Redesigning a nanobody against a single-stranded DNA-binding protein

The target is the single-stranded DNA-binding protein from Limosilactobacillus: MISATIIGRLTRDPEQQQVGQYNVTHFTVASNSTRKNRDGEYDNTFVRCTVFGRQGDVIAQRFQKGQPIIVSGELSTSTWKDKQGQDRTSVEMSVQNFSFTLQDRFQNQSSGQDHVEEVSDDDMPF

The starting nanobody, numbered sequentially rather than by an antibody scheme: QVQLVESGGGLVQVGGSLRLSCVVSGSNFSIYPVGWYRQAPGKRREMVADILSNGSTNYAGSVKGRFTISRDNAKKTSYLQMNNVKPEDTGVYYCRLVSWESYWGQGTQVTVSS

Predicted starting complex, target first:
């Protein structure tokens, strides 16, 4: 078992599928490296998140593309073949808990079109 | 790679019992829901039962009280206990693992005879 906490942003709006009497919610979190690579750029790590039931419903209602999120749960990998028959490996999380970041309470619902300067320190209440 | 193999199908008399098994490999089985579905000839595939990672179960109305789904995470196996079977239970039974993608087994035939 690998337990992890990931701080990142949603790459797109969460998607839901009804399975029996509950929903399954899917979203991908992009987490930036805290260090630059050899080319001077920050890398992203992508984690495919799956949430079952009510917690997923809350995430689908409250989060959208570009919003920051904190998720915790069990990590795993999966291997699949794309349409060209190539092996692909994905990092996956079964989400057990999530949290909002403090900055979300402050932001003007910046619905994540890009990384423009849309929040200043003067806009924060503290 | 994820693989699901169903077994335990066959011929069963009306009112009888049958137990299906689905062995899952290549995934972290314990953290994902497992479902059983069935398809009769000329009909679309329909949900029969599912079981979440926490053991919570859901059943289609047509099988509630007669079928029981269970899972053994140590063996990466789901079971469908079919009791008091009826002719309308005839079909190919599939198991499904619900992760980021859905994975399906090849199916096992159940035929209920009078």
């Amino acid at each position: 078992m690998i337990s992890a906490t990931i701080i990142g942003r949603l790459t797109r709006d969460p998607e839901q599928q009804q399975v029996g009497q509950y929903n399954v919610t899917h979203f991908t979190v992009a987490s930036n490296s805290t260090r630059k690579n050899r080319d001077g750029e920050y890398d992203n790590t992508f984690v495919r998140c799956t949430v079952f039931g009510r917690q997923g419903d809350v995430i689908a209602q409250r989060f959208q593309k570009g919003q920051p999120i904190i998720v915790s749960g069990e990590l795993s990998t999966s291997t699949w073949k794309d349409k060209q028959g190539q092996d692909r490996t994905s990092v996956e999380m079964s989400v057990q808990n999530f949290s909002f970041t403090l900055q979300d309470r402050f932001q003007n619902q910046s619905s994540g079109q890009d990384h423009v300067e849309e929040v200043s320190d003067d806009d924060m209440p503290f | 790679q994820v693989q699901l193999v169903e077994s335990g199908g066959g011929l069963v008399q009306v009112g009888g019992s049958l137990r299906l098994s689905c062995v899952v490999s290549g995934s972290n089985f314990s953290i994902y829901p497992v479902g059983w579905y069935r398809q009769a000839p000329g009909k679309r595939r329909e949900m029969v039962a599912d079981i979440l990672s926490n053991g919570s179960t859901n059943y289609a109305g047509s099988v509630k009280g007669r079928f029981t789904i269970s899972r053994d995470n140590a063996k990466k196996t789901s079971y469908l206990q079919m009791n008091n079977v009826k002719p309308e239970d005839t079909g190919v039974y599939y198991c499904r693992l619900v992760s980021w993608e859905s994975y399906w087994g090849q199916g096992t035939q159940v035929t209920v005879s009078s």

Every structure and binding outcome here is a computed prediction, not a measurement.

1. N28→F with D50→W is predicted to have about no effect on binding. In CDR1, phenylalanine keeps the asparagine's contact with target S76 but gives up its hydrogen bond to target E74. In CDR2, D50 only grazes target V19, G20 and Y22, while tryptophan rests against V19. A lost polar bond and a new nonpolar contact may cancel out, though neither change is tested alone. The starting design remains the reference, the best design so far and the basis for the next mutant.

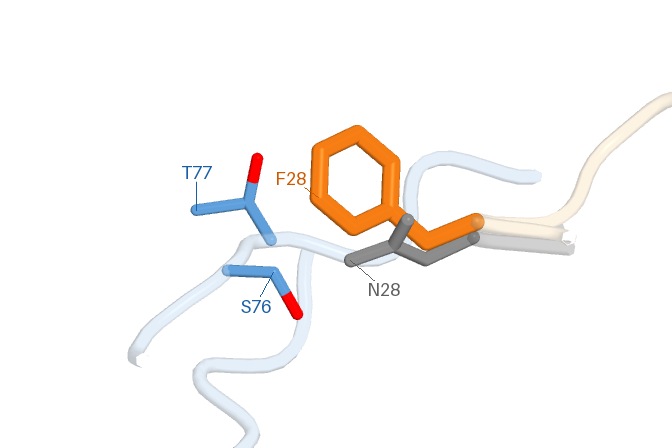
N28→F near target S76 and T77, with the old binder laid onto the new pose, the old side chain in gray, the new in orange and target residues in blue. Here and below, any dashes link polar atoms that lie close in one sampled model; the text counts only contacts that most of the models share.

2. With S99→D and W100→F introduced in CDR3, predicted affinity falls. In the reference, S99 sits lightly against target H26 and T50, and W100 lies against target H26, F27 and R48. The mutant cannot be placed reliably, so its contacts are unknown. Phenylalanine may cover too little of the surface that tryptophan's double ring spans, or the new negative charge may be unwelcome. Neither substitution is kept.

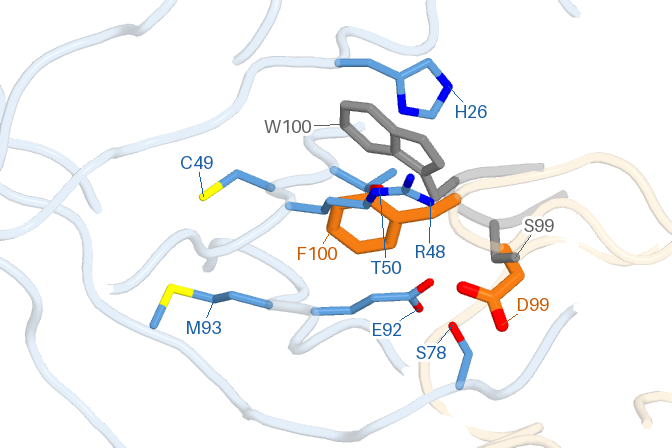
W100→F and S99→D laid onto the earlier pose, near target H26, R48, T50 and E92.

3. Carrying N28→D, I31→L and S99→G, the modeled complex appears less stable than the reference. The two CDR1 substitutions alter residues that meet target E74: N28 hydrogen-bonds to it, and I31 lies against both it and target S94. An aspartate at 28 could repel that glutamate, but with no dependable pose, the loss cannot be divided among the three substitutions. The reference stands.

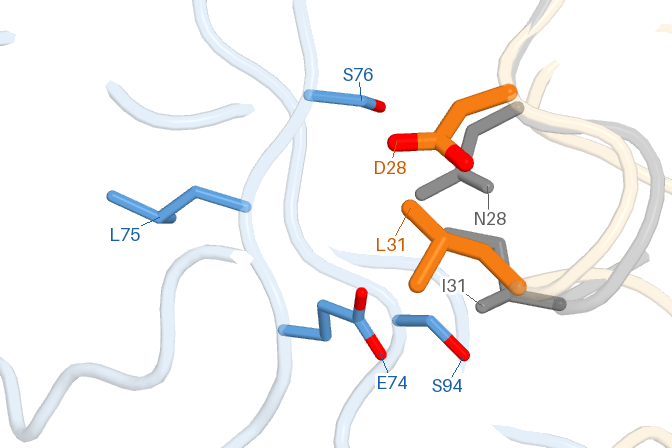
I31→L and N28→D beside target E74, S76 and S94.

4. Y32→V, alone in CDR1, is predicted to be unfavorable. The tyrosine hydrogen-bonds to target E92, and valine has neither the reach nor the hydroxyl to do so. The mutant's pose is uncertain, but losing that bond and the ring that positions it is a plausible cause. Y32 stays.

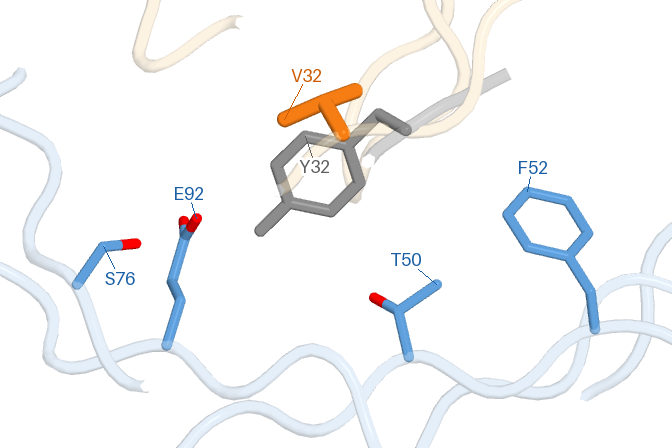
Y32→V with target T50, F52, S76 and E92.

5. With L52→S, V98→N and E101→W introduced, computed affinity drops. In the reference, L52 in CDR2 leans on target Y22, V98 in CDR3 meets target V24, and E101 has no consistent partner. Replacing two nonpolar contacts with polar side chains may be costly, as may adding a bulky ring. No reliable pose emerges to separate these possibilities, and all three substitutions are dropped.

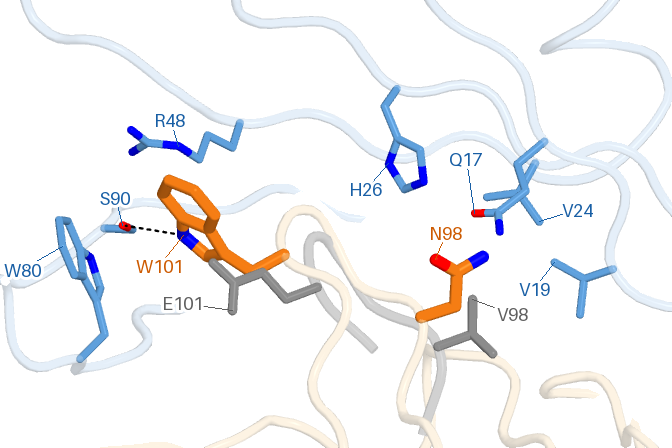
V98→N and E101→W near target Q17, V19, V24, H26 and R48.

6. Carrying P33→L and V98→E, the modeled complex appears far more stable than the reference. Leucine in CDR1 keeps the proline's contacts with target Y22 and F52 and also reaches V19. Glutamate in CDR3 leaves target V24, hydrogen-bonds to Q17 and lies along V19 and F52. Elsewhere, binder M47, D50 and L52 gain contacts with target Q21, Y22 and F52, respectively. The longer side chains seem to fill out this hydrophobic patch, with glutamate offering both a carbon stem and a polar tip. The pair shares the credit, and this mutant becomes the reference.

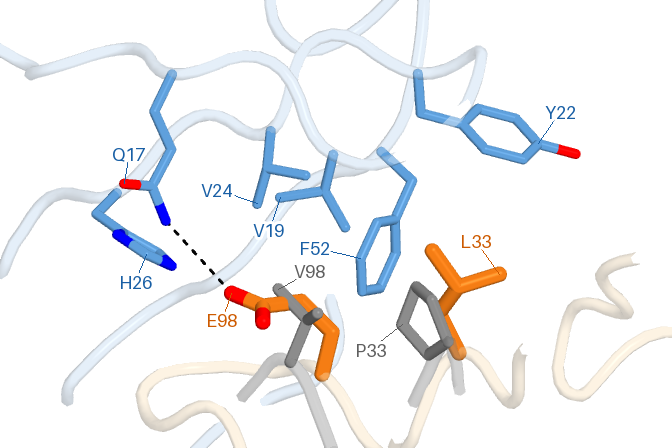
V98→E and P33→L among target Q17, V19, Y22, V24 and F52.

7. S30→Y, L52→W and N58→P together are predicted to be strongly unfavorable. S30 only brushes target E74, but the two CDR2 residues are well engaged: L52 with target Y22 and F52, and N58 with target Q21 and, through a hydrogen bond, Y22. Tryptophan may crowd the aromatic patch, and proline may distort the backbone. Without a trustworthy pose these remain guesses, and the reference is unchanged.

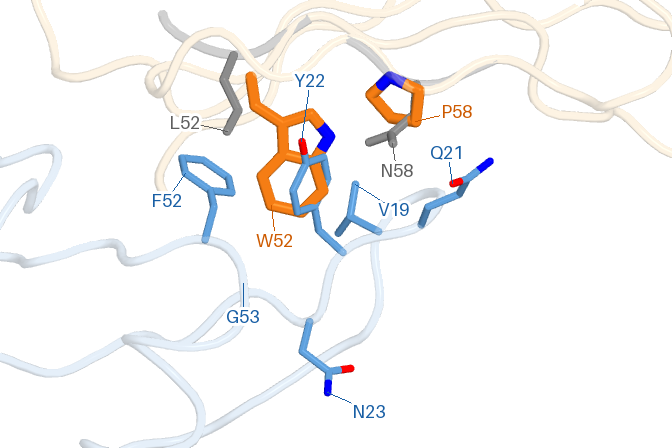
L52→W and N58→P laid onto the earlier pose, near target Q21, Y22 and F52.

8. With N28→A and R96→L introduced, predicted affinity falls. Alanine loses the hydrogen bond to target E74 and only skims the surface around S76. In CDR3, leucine scarcely reaches target V19, which the longer arginine lies against. Binder M47 and D50 also lose their contacts with target Q21 and Y22. Shortening both side chains seems to loosen the interface beyond the substituted sites, and neither change is kept.

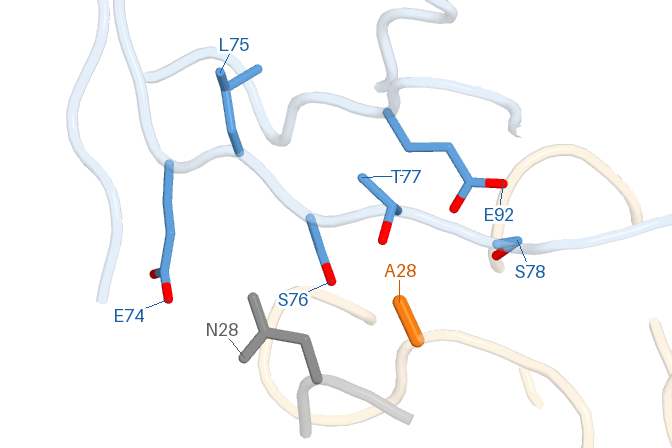
N28→A near target E74, S76, T77, S78 and E92.

9. Carrying E98→P, the modeled complex appears far less stable than the reference. E98 bonds to target Q17 and contacts V19 and F52, whereas the mutant has no clear placement. Proline lacks the length and the polar tip, and it also restricts the CDR3 backbone, so either lost contacts or an altered loop shape could be responsible. E98 stays.

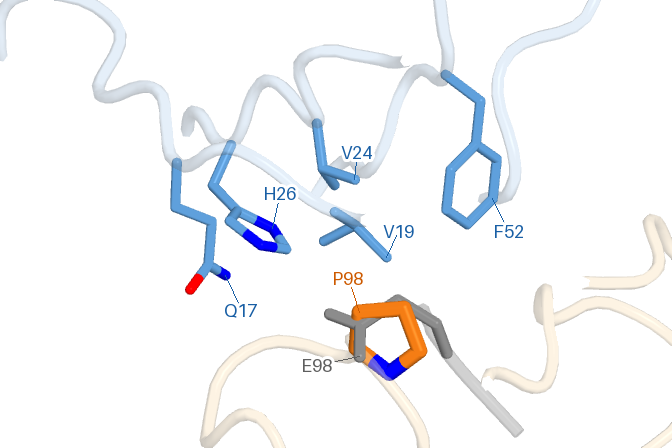
E98→P with target Q17, V19 and F52.

10. S56→L, S99→Y and W100→H are predicted to be strongly unfavorable as a set. S56 in CDR2 only grazes target Y22. In CDR3, however, the backbones of S99 and W100 hydrogen-bond to target H26 and T50, respectively, while the tryptophan spreads over target H26, F27, R48 and C49. A bulkier residue at 99 and a smaller, more polar ring at 100 could upset this close fit, although the mutant's pose is unresolved. The reference stands.

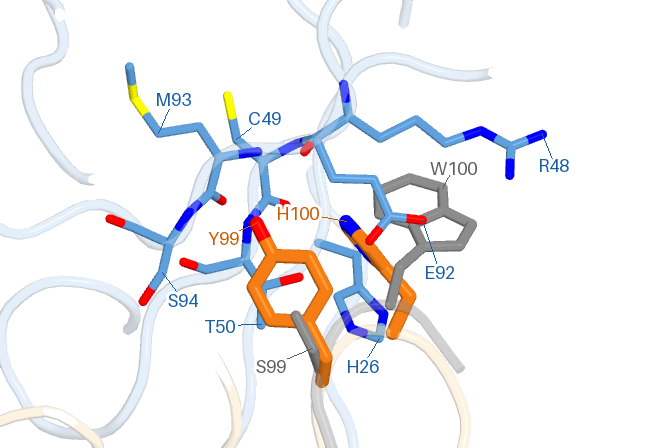
W100→H and S99→Y laid onto the earlier pose, near target H26, R48, C49 and T50.

11. With S30→R and L33→F introduced in CDR1, computed affinity declines. Arginine turns a glancing contact with target E74 into a salt bridge. Phenylalanine, though, meets target V19 and G20 in place of the leucine's V19, Y22 and F52, and the binder shifts. Binder N28, F29 and Y32 gain contacts with target T79, S78 and T50, while binder I31 loses target E74 and S94, and binder M47 loses target Q21. The larger ring may force this move, at a cost the salt bridge does not repay. Both substitutions are dropped.

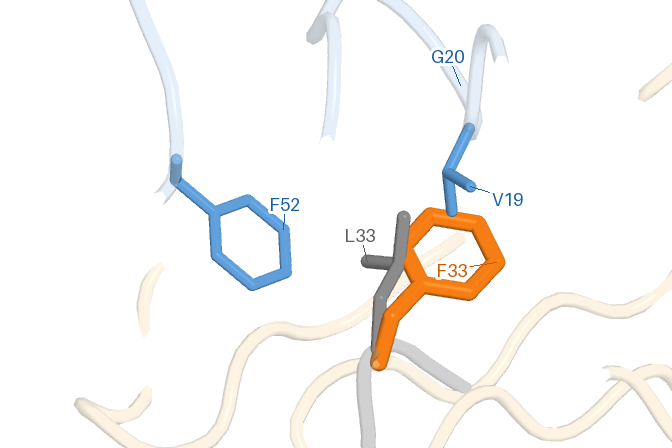
L33→F near target V19, G20 and F52, with the old binder laid onto the new pose.

12. Carrying L52→M, R96→M and S99→Q, the modeled complex appears far less stable than the reference. The methionines keep their predecessors' partners, target Y22 and F52 for position 52 and target V19 for position 96. Q99 exchanges the backbone hydrogen bond to target H26 for one to T50 and adds a bond to E92, while binder W100 loses touch with target C49. CDR3 may be seated less well, but these modest changes do not explain so large a loss. None is carried forward.

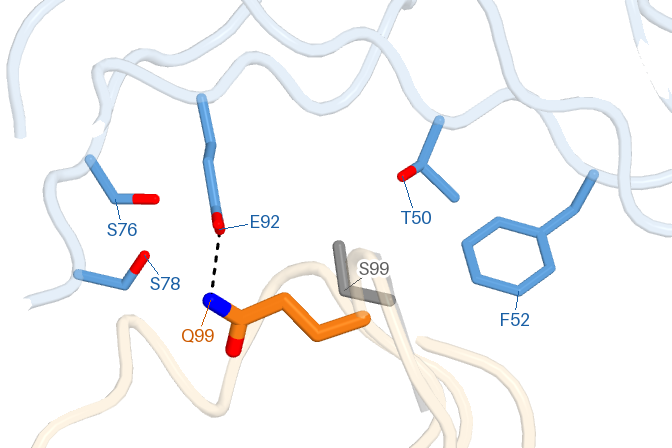
S99→Q with target T50, F52 and E92.

13. W100→E on its own is predicted to be strongly unfavorable. It replaces the broad ring covering target H26, F27, R48 and C49 with a smaller, charged side chain, and no credible pose results. A glutamate might look like a good partner for target R48, but the result suggests that this site depends more on being covered by a large, flat surface. W100 stays.

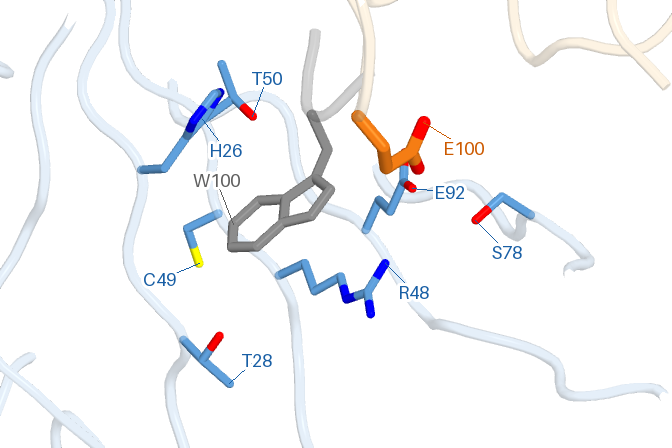
W100→E laid onto the earlier pose, near target H26, R48, C49 and T50.

14. With S56→R, T57→I and S99→G introduced, predicted affinity rises. In CDR2, arginine keeps a faint contact with target Y22 and adds another with F126, while position 57 has no steady partner before or after. Glycine preserves the backbone hydrogen bond to target H26, which needs no side chain. The contacts change too little to explain the gain. S99→G also appears in the unfavorable third mutant, a reminder that a group's outcome says little about any one member. All three substitutions enter the reference.

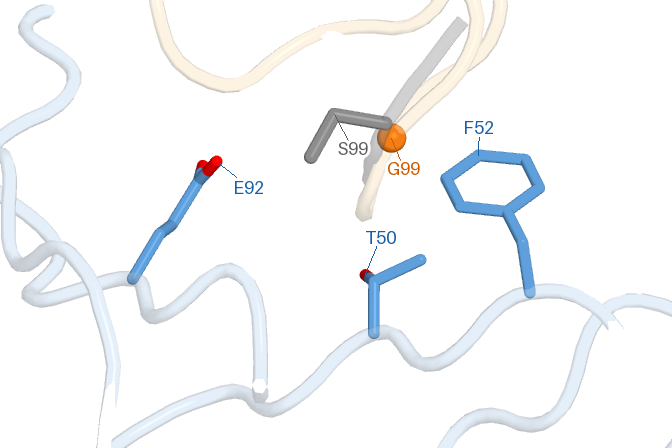
S99→G near target T50, F52 and E92.

15. Carrying N28→L and N58→A, the modeled complex appears more stable than the reference. By this point N28 touches target S76 without bonding to E74, so there may be less to lose by replacing it. Leucine settles against target S78 and E92, and its neighbor, binder S27, gains hydrogen bonds to target S76 and the backbone of T77. In CDR2, alanine gives up the hydrogen bond to target Y22 but stays against Q21 and Y22. A better-seated CDR1 is a plausible cause, though the two substitutions are not separated. Both are kept.

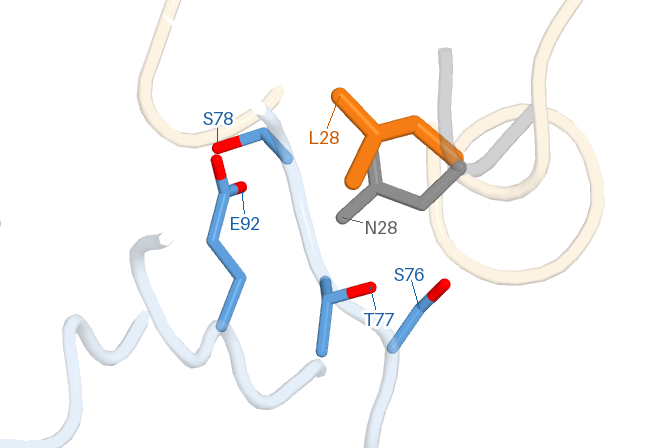
N28→L beside target S76, T77, S78 and E92.

16. S53→P in CDR2 is predicted to be favorable. The serine only skims target S94, whereas proline's nonpolar ring sits against target F52. Binder R96 regains contact with target V19, and binder E98 loses its contact with target F52. Proline may help both by covering the aromatic ring and by holding the loop in a suitable shape. This mutant becomes the reference.

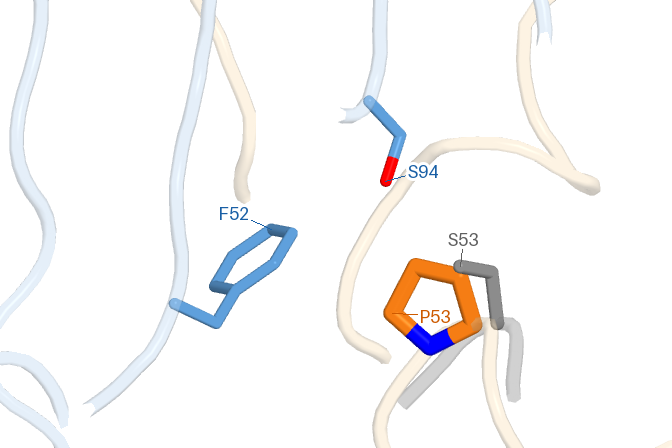
S53→P with target F52 and S94.

The best design overall carries N28→L, P33→L, S53→P, S56→R, T57→I, N58→A, V98→E and S99→G. It is predicted to bind far better than the starting nanobody, and its interface is modeled with confidence.

Its sequence: QVQLVESGGGLVQVGGSLRLSCVVSGSLFSIYLVGWYRQAPGKRREMVADILPNGRIAYAGSVKGRFTISRDNAKKTSYLQMNNVKPEDTGVYYCRLEGWESYWGQGTQVTVSS

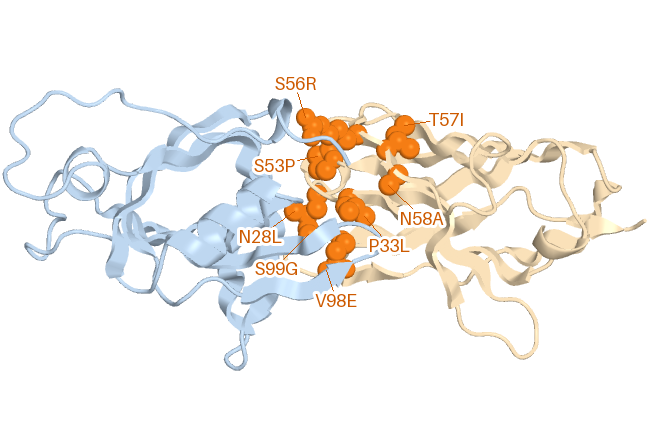
The whole final complex, with the target in pale blue, the binder in pale orange and the side chains that differ from the start as orange spheres.

Against this target, the predictions favor a binder that covers the hydrophobic patch of target V19, Y22 and F52 with moderately sized nonpolar side chains: leucine at binder positions 33 and 52, and proline at 53. Beside them, the long side chains of binder R96 and E98 lie against target V19, with E98 also bonding to Q17. Tryptophan is the favored residue at binder position 100, where it spans target H26, F27, R48 and C49. A small residue at 99 accompanies it, and the CDR3 backbone bonds to target H26 and T50.

Along the target's polar stretch, the favored design offers hydroxyl groups from CDR1: binder S27, S30 and Y32 bond to target S76, E74 and E92, respectively, with I31 resting among those target residues.

The clearest things to avoid are the single substitutions that lower predicted binding: valine at 32, proline at 98 and glutamate at 100. Grouped substitutions argue more tentatively against large aromatic rings at 33 and 52, larger residues at 99, smaller rings at 100 and replacing R96. In these models, an added salt bridge or hydrogen bond is no guarantee of improvement when existing packing is lost along with it.